# Side-chain changes in a minibinder for ribosome-binding factor A

The target was ribosome-binding factor A from Negativicutes.

Target sequence: MSKLRAEKLQALIKQELSNMLLREVKDPRVKFVTITGVEVTNELSYAKIYVSLYGSEKQQEEAWKGLQSCLGYFRTEIAKRIKLRMAPHLSFHKDTSMEYSAHIESILKEIKEKEDHHE

Starting binder sequence: SISKKRRKELKKILKIIKKAIKKLREFRKFFRKALKELQRELERARSSDDSDEDEEEFYEKRRQQAQILLRIINKQLRQYERALRILRRLLRQ

Structure prediction before any mutation:
């Protein structure tokens, strides 16, 4: 499979899943979920779906459980909508890379304080 | 001034911030479009003779959720954009 074809498949899966999460999934736990990326591996037999979860810790836990319960539904729908001969197995993975962290803020404050004390 | 080791560390953090901003801007664009679509679906459900109250309630909840999420995304963008400005200034010194 060419790199270009894999990238197109990843984009299609991301688009279809994002639309399903927004407009079609009725599980009330599944809210405040964004898909940050899709990585297709193992000759297109697996798709890793990276998600960012928002809301309270309890809401995020419930959304995670809701996403897990919907895996079979998502796989079936992806196969139909993208018209794949063999649908990849889907798995969700948490992505916290976009959450602004106290670590970044702390580093910036430390550098500014050293700059102020230097003469 | 900033040591070579510290400068390399700050450059790694800068790359992380740039990637986060790019992804968050893509989400902002997606959810701005989604809000318009959800509003149209909600208005259709409210005015249609063949609509039901469950459909109207579903789209209203999704619209509200998208609004809340967009506010969260914008707050994170402001934080990251501020951090980006600070880091760029420090690395130019």
């Amino acid at each position: 499979m060419s790199k270009l074809r894999a990238e197109k498949l990843q984009a299609l899966i991301k688009q279809e899943l994002s639309n399903m999460l927004l407009r079609e999934v009725k599980d009330p736990r599944v809210k405040f979920v964004t898909i940050t990326g899709v990585e297709v591996t193992n000759e297109l037999s697996y798709a890793k779906i990276y998600v960012s979860l928002y809301g309270s810790e309890k809401q995020q836990e419930e959304a995670w459980k809701g996403l897990q319960s919907c895996l079979g539904y998502f796989r079936t729908e992806i196969a139909k909508r993208i018209k794949l001969r063999m649908a990849p197995h889907l798995s969700f993975h948490k992505d916290t890379s976009m959450e602004y962290s106290a670590h970044i803020e702390s580093i910036l404050k430390e550098i500014k304080e050293k700059e102020d004390h230097h003469e | 001034s900033i040591s070579k080791k510290r400068r390399k560390e700050l450059k790694k953090i800068l790359k992380i911030i740039k990637k986060a901003i790019k992804k968050l801007r893509e989400f902002r664009k997606f959810f701005r479009k989604a809000l318009k679509e959800l509003q149209r679906e909600l208005e259709r459900a409210r005015s249609s003779d063949d609509s039901d109250e469950d459909e109207e309630e579903f789209y209203e909840k999704r619209r509200q959720q998208a609004q809340i999420l967009l506010r969260i995304i914008n707050k994170q963008l402001r934080q990251y954009e501020r951090a980006l400005r600070i880091l760029r200034r420090l690395l130019r010194q």

All structures and effects on binding described here were computed, and none has been checked by experiment.

## Contacts along the two binder helices

The first variant combined p.Phe31Gln + p.Leu90Phe. In the binder, Phe31 of helix 1 rested against target Thr34, and Leu90 of helix 2 against target Ile111. The predicted outcome was a complex of about the same stability, so the starting design remained the parent sequence. Gln31 only grazed Thr34, while Phe90 reached target Ile111, Lys114 and Glu115. A loss at one site may have offset a gain at the other, or both changes may have mattered little.

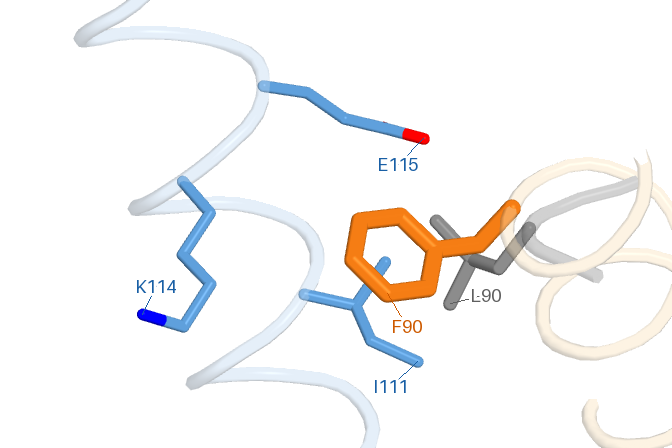
The p.Leu90Phe change, with the old side chain in gray, the new one in orange, and target Ile111, Lys114 and Glu115 in blue. Throughout, dashed lines are the polar contacts of just the one model drawn; a bond that most other predictions lack is treated as absent in the text.

Consider p.Arg82Phe, which replaced a helix 2 arginine that formed a salt bridge with target Glu105. It hurt predicted binding and was dropped. Phe82 found no lasting contact, and binder Tyr80 lost its contacts with target Ser97, Met98 and Glu99. The uncharged ring probably gave up an electrostatic attraction without finding a surface to cover in return.

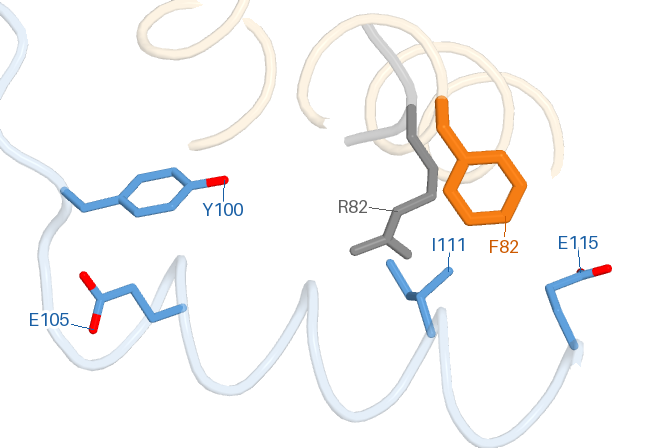
The p.Arg82Phe change with target Tyr100, Glu105, Ile111 and Glu115.

In helix 1, p.Leu24Met altered a leucine that lay against target Met98. When it was introduced, the model showed looser binding. Met24 still touched Met98, but packing was lost elsewhere, at target Thr34, Ile35 and Ile111. Branched leucine may have braced the interface better than flexible methionine, although the local contact did not explain the difference.

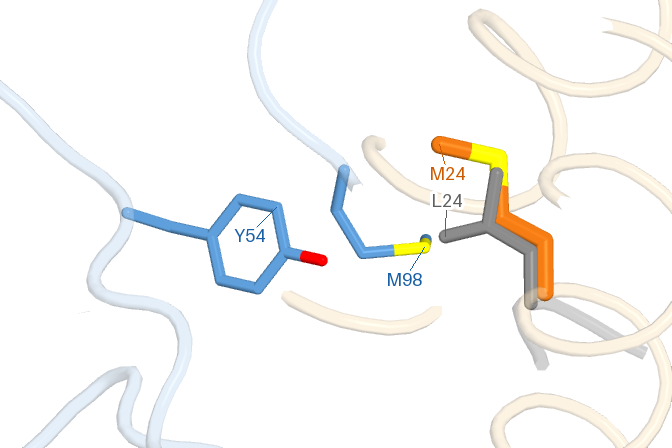
The p.Leu24Met change with target Tyr54 and Met98.

The next variant, p.Arg62His, replaced a helix 2 arginine that hydrogen-bonded to the backbone of target Leu21, Val25 and Val30. It was worth a look because it impaired predicted binding. His62 bonded to the backbone of target Leu22 and Val25, leaving Leu21 and Val30 behind. Arginine's long chain ends in a group that can donate hydrogen bonds in several directions, a reach that histidine probably could not match.

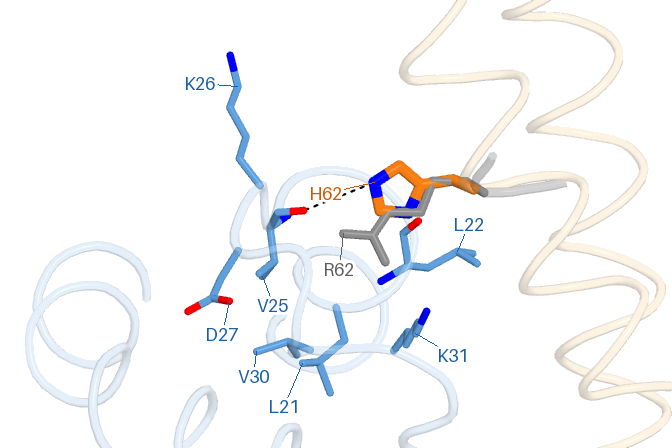
The p.Arg62His change with target Leu21, Leu22, Val25, Val30 and their neighbors.

## Around target Phe32 and Met98

In helix 2, p.Gln65Ile changed a glutamine that leaned on target Lys31 and Phe32. The computed outcome was a more stable complex, and this variant became the parent sequence. Ile65 kept the same partners. A hydrocarbon side chain likely suited the phenylalanine ring and the nonpolar stem of lysine better than an amide had. Contacts also shifted elsewhere: binder Lys23 gained a hydrogen bond to the backbone of target Thr36, and binder Ala66 met target Leu22 as binder Ala34 left it.

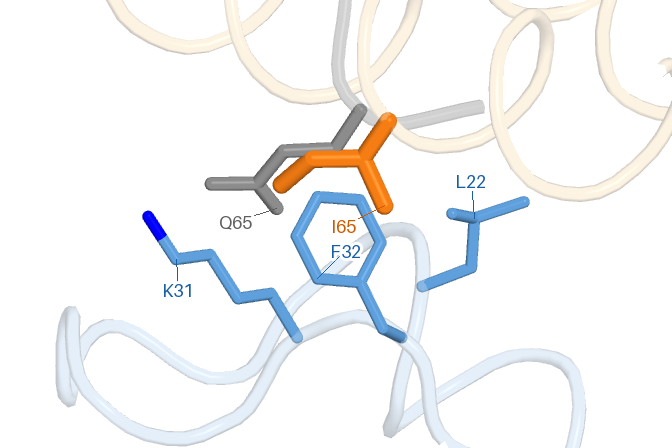
The p.Gln65Ile change with target Leu22, Lys31 and Phe32.

Take p.Lys23Arg, at the helix 1 lysine that now touched target Thr36 and bonded to its backbone. It made little difference to predicted binding and was not kept. Arg23 lay against target Thr36 and Met98 without that hydrogen bond, which suggested a roughly even trade between two long, positive side chains.

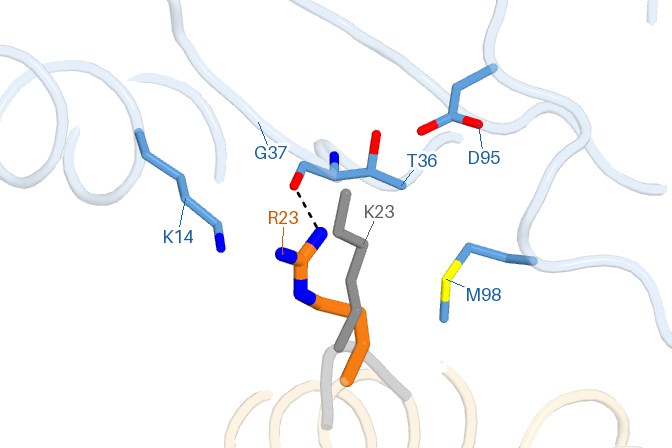
The p.Lys23Arg change with target Lys14, Thr36, Gly37, Asp95 and Met98.

The pair p.Tyr80Phe + p.Leu90Ala fell in helix 2, where Tyr80 touched target Ser101 and Leu90 touched target Ile111. With both introduced, modeled binding held steady, and the parent sequence stayed. Phe80 settled against target Met98, Glu99 and Tyr100, and Ala90 still reached Ile111. Neither the tyrosine hydroxyl nor the bulk of leucine seemed essential, though the changes could have compensated for each other.

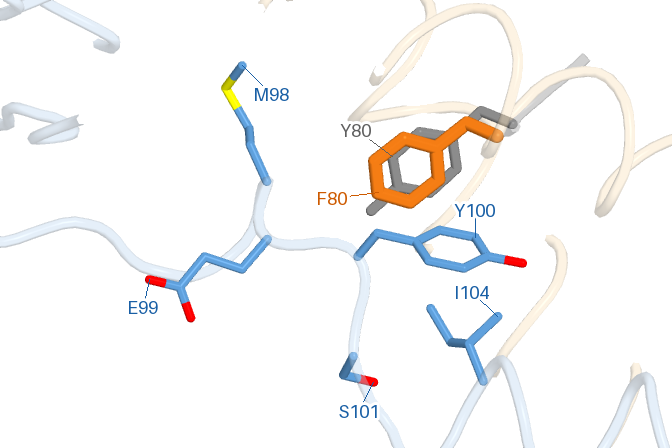
The p.Tyr80Phe change with target Met98, Glu99, Tyr100, Ser101 and Ile104.

With p.Tyr80Trp, the same binder tyrosine beside target Ser101 became a larger aromatic residue. This was instructive because it scarcely moved predicted binding, and it was not carried forward. Trp80 bonded to the backbone of target Met98 and contacted Met98, Glu99, Tyr100 and Ile104, while binder Lys23 lost its bond to target Thr36. The position appeared to accept different rings, with no net reward for broader contact.

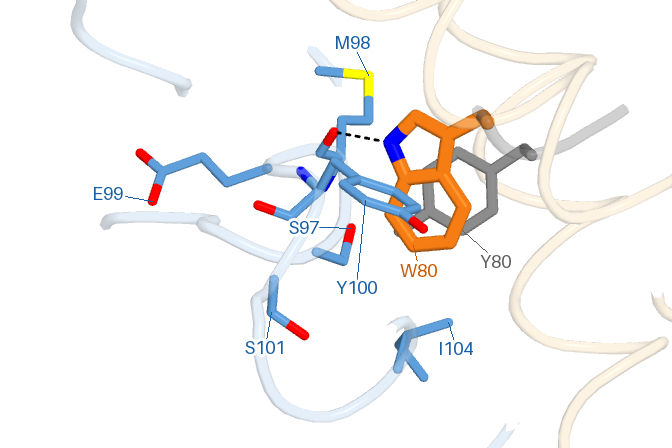
The p.Tyr80Trp change with target Ser97 through Ser101 and Ile104.

## The target's Thr34 strand and nearby surfaces

Back in helix 1, p.Phe27Trp enlarged a ring that lay across target strand residues Thr34, Ile35 and Thr36. The predicted outcome was a much less stable complex. Trp27 still touched Thr34 and Thr36 and added a hydrogen bond to the backbone of Ile35, while binder Lys23 exchanged its Thr36 bond for a salt bridge with target Asp95. The indole was probably too bulky to sit comfortably on the strand, whatever its new bond offered.

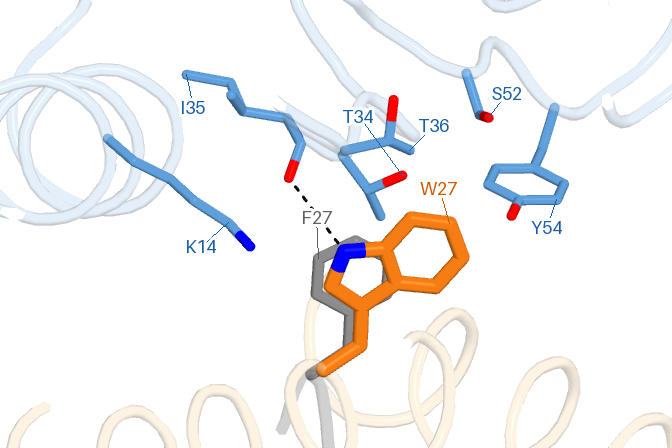
The p.Phe27Trp change with target Thr34, Ile35, Thr36 and surrounding residues.

Let's turn to p.Ile13Phe + p.Arg62Phe. Binder Ile13, in helix 1, touched target Ile107, and binder Arg62 bonded to the backbone of target Leu21, Leu22 and Val30. The pair badly hurt predicted binding. The binder could not be placed reliably on the target, so there were no new contacts to interpret. Phenylalanine cannot supply arginine's side-chain hydrogen bonds, which was a plausible cause, but the ring at position 13 may also have contributed.

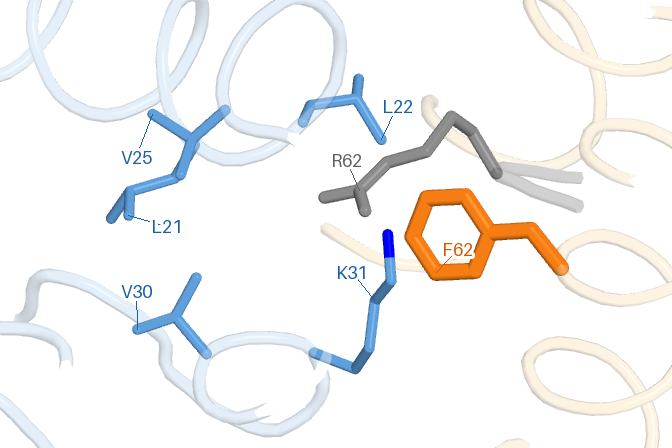
The p.Arg62Phe change with target Leu21, Leu22, Val25, Val30 and Lys31.

The change p.Gln76Ser shortened a helix 2 residue that only brushed target Tyr54 and Met98. Once it was introduced, computed binding stayed about level, and glutamine was retained. Ser76 had no persistent partner on the target. In this parent sequence, the position probably had little to lose.

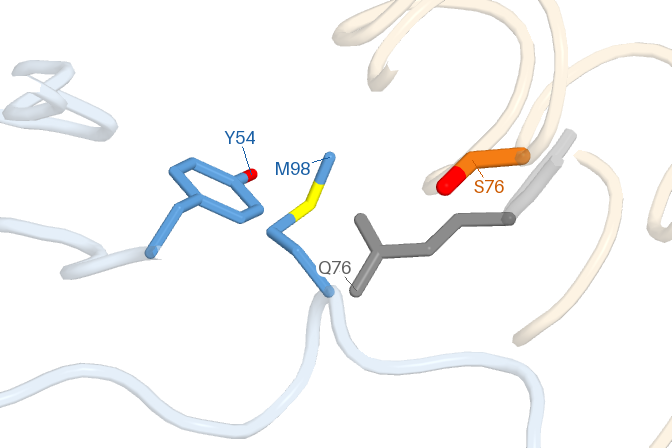
The p.Gln76Ser change with target Tyr54 and Met98.

Next, p.Phe31His replaced the helix 1 ring that sat against target Leu22 and Thr34. It deserved attention because it weakened predicted binding. His31 hydrogen-bonded to Thr34 but no longer covered Leu22, so a polar bond seemed a poor substitute for nonpolar packing. Glutamine had been tolerated here earlier, but alongside another change and in a parent sequence where Phe31 did not yet rest on Leu22.

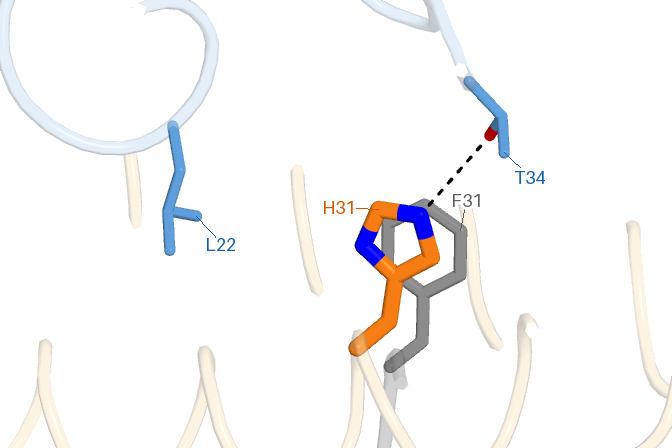
The p.Phe31His change with target Leu22 and Thr34.

With p.Arg62Asn, a short amide replaced the binder arginine that bonded to the backbone of target Leu21, Leu22 and Val30. The modeled outcome was a destabilized complex. Asn62 kept only the bond to Leu22. As with histidine, the ability to donate hydrogen bonds was apparently insufficient without arginine's length or charge.

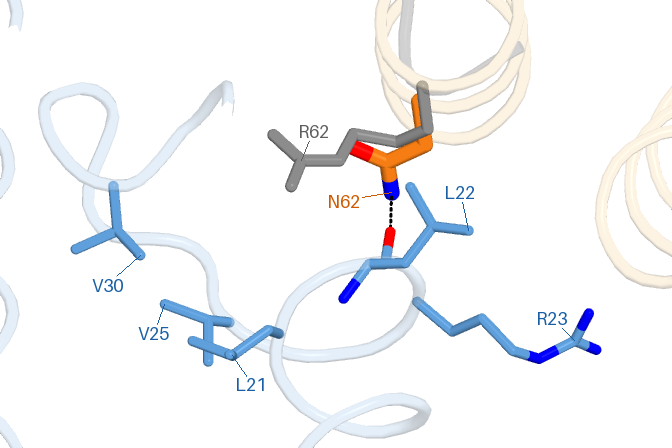
The p.Arg62Asn change with target Leu21, Leu22, Arg23, Val25 and Val30.

Now consider p.Leu69Phe + p.Arg82Trp, both in helix 2. Leu69 touched target Phe32 and Tyr54, while Arg82, in this parent sequence, sat near the like charge of target Lys112. The variant greatly hurt predicted binding. Phe69 kept leucine's partners and added target Thr34, and Trp82 lay against Lys112, so the local contacts did not explain the loss. The larger rings may have shifted the binder, since its Lys23, Phe27 and Ala66 each lost contacts, but neither change could be singled out.

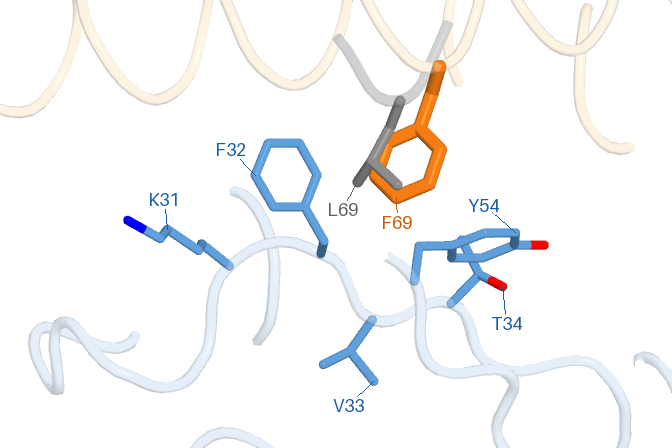
The p.Leu69Phe change with target Lys31 through Thr34 and Tyr54.

## Between target Leu22 and Tyr54

In helix 2, p.Ala66Leu enlarged an alanine that nestled against target Leu22. Introducing it gave far looser binding in the model. Despite its size, Leu66 hardly met Leu22. Binder Leu38 also lost that residue, and binder Phe30 lost target Asn19. The space likely fitted a methyl group, with the longer side chain pushing the surfaces out of register.

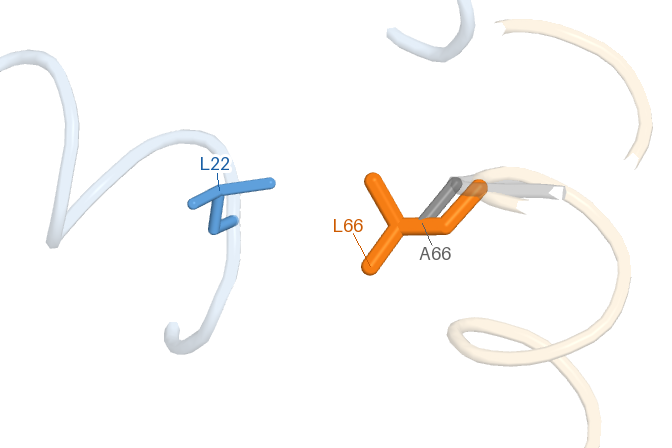
The p.Ala66Leu change with target Leu22.

The variant p.Phe27Val + p.Ile68Thr altered both helices. Binder Phe27 covered target Thr34, Ile35 and Thr36, and binder Ile68 touched target Phe32. The pair merited a look because it improved predicted binding, and it became the parent sequence, with Ile65 retained. Val27 rested on Thr34 and Thr36, and Thr68 stayed on Phe32. Binder Arg62 gained a hydrogen bond to the backbone of target Val25, and binder Gln76 bonded to target Tyr54. A smaller residue at position 27 may have eased the fit on the strand, consistent with the tryptophan result, but neither change was tested alone.

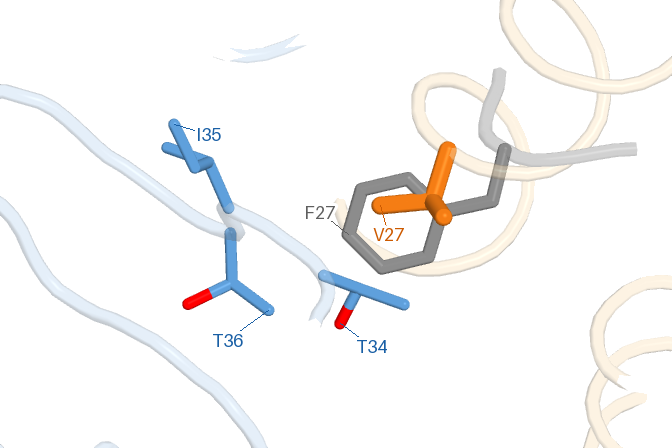
The p.Phe27Val change with target Thr34, Ile35 and Thr36.

Both changes in p.Arg6Phe + p.Phe30Gln lay in helix 1, where Arg6 touched target Ile111 and Phe30 lay on target Ser18 and Asn19. The computed outcome was a strongly destabilized complex. Phe6 contacted target Glu110 and Ile111, while Gln30 hydrogen-bonded to Ser18 and left Asn19. Trading a broad ring for a polar bond may have been costly, as with p.Phe31His, though losing the positive charge near Glu110 could also have mattered.

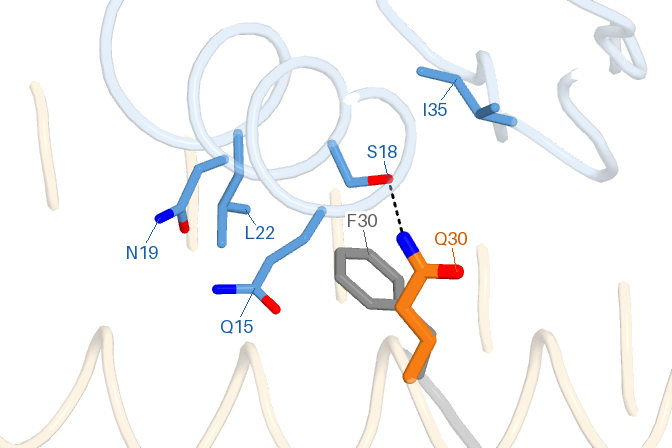
The p.Phe30Gln change with target Gln15, Ser18, Asn19, Leu22 and Ile35.

Let's look at p.Ile72Tyr, at a helix 2 isoleucine that leaned on target Tyr54. It helped predicted binding and was carried into the parent sequence. Tyr72 extended over target Tyr54 and Gly55, and its flat ring probably covered this loop better, since glycine leaves the backbone accessible. Elsewhere, binder Gln76 gained a hydrogen bond to the backbone of target Met98, and binder Arg6 formed a salt bridge with target Glu110.

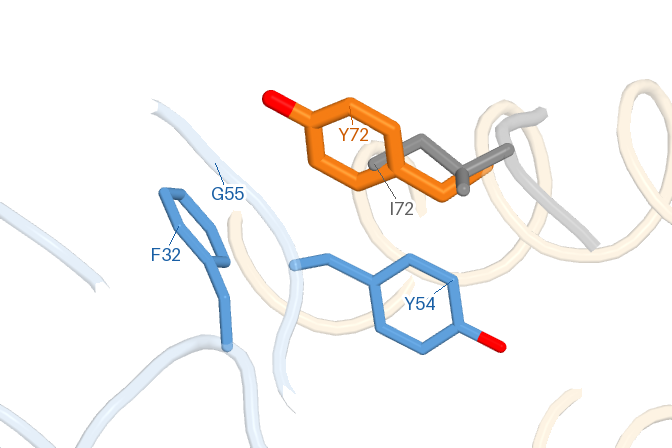
The p.Ile72Tyr change with target Phe32, Tyr54 and Gly55.

The change p.Leu38Val trimmed a helix 1 leucine that reached target Leu22. With it in place, predicted binding was looser, so leucine stayed. Val38 made no sustained contact with the target. Valine preserved the nonpolar character but was probably too short to bridge the gap.

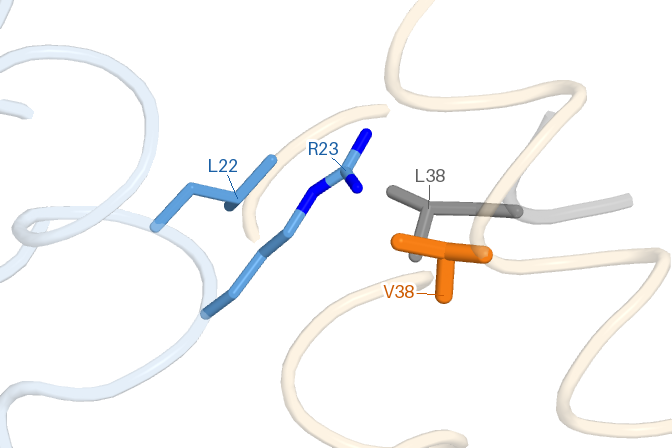
The p.Leu38Val change with target Leu22 and Arg23.

## The whole interface

The best design carried p.Phe27Val + p.Gln65Ile + p.Ile68Thr + p.Ile72Tyr. Its predicted binding was far better than that of the starting design, and its interface was modeled with confidence.

Final binder sequence: SISKKRRKELKKILKIIKKAIKKLREVRKFFRKALKELQRELERARSSDDSDEDEEEFYEKRRQIAQTLLRYINKQLRQYERALRILRRLLRQ

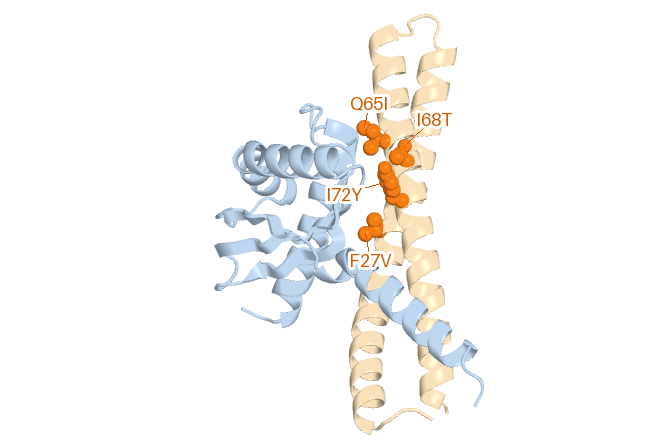
The final complex, with the target in pale blue, the binder in pale orange, and the side chains that differ from the start as orange spheres.

The predictions favored a closely fitted, largely nonpolar surface around target Leu22 and Phe32. On the binder, that meant phenylalanine at position 31, the reach of leucine at 38, isoleucine at 65 and a small alanine at 66. They also favored tyrosine at 72 over target Tyr54 and Gly55, leucine at 24 against target Met98, and arginine at 62 for hydrogen bonds to the target backbone. Valine at 27 and threonine at 68 were favored as a pair, and the case for keeping binder Arg6, Ile13, Phe30 and Leu69 likewise rested on paired changes. Binder positions 23, 76, 80 and 90 tolerated the replacements tried, although Gln76 gained its hydrogen bonds only after it was tested.

The predictions argued against extra bulk at binder positions 27 and 66, shorter side chains at 38 and 62, and an aromatic ring in place of Arg82. They also disfavored giving up ring packing for a hydrogen bond at position 31, and possibly at 30. Overall, they favored side chains sized to their patch of the target over those that merely added contacts.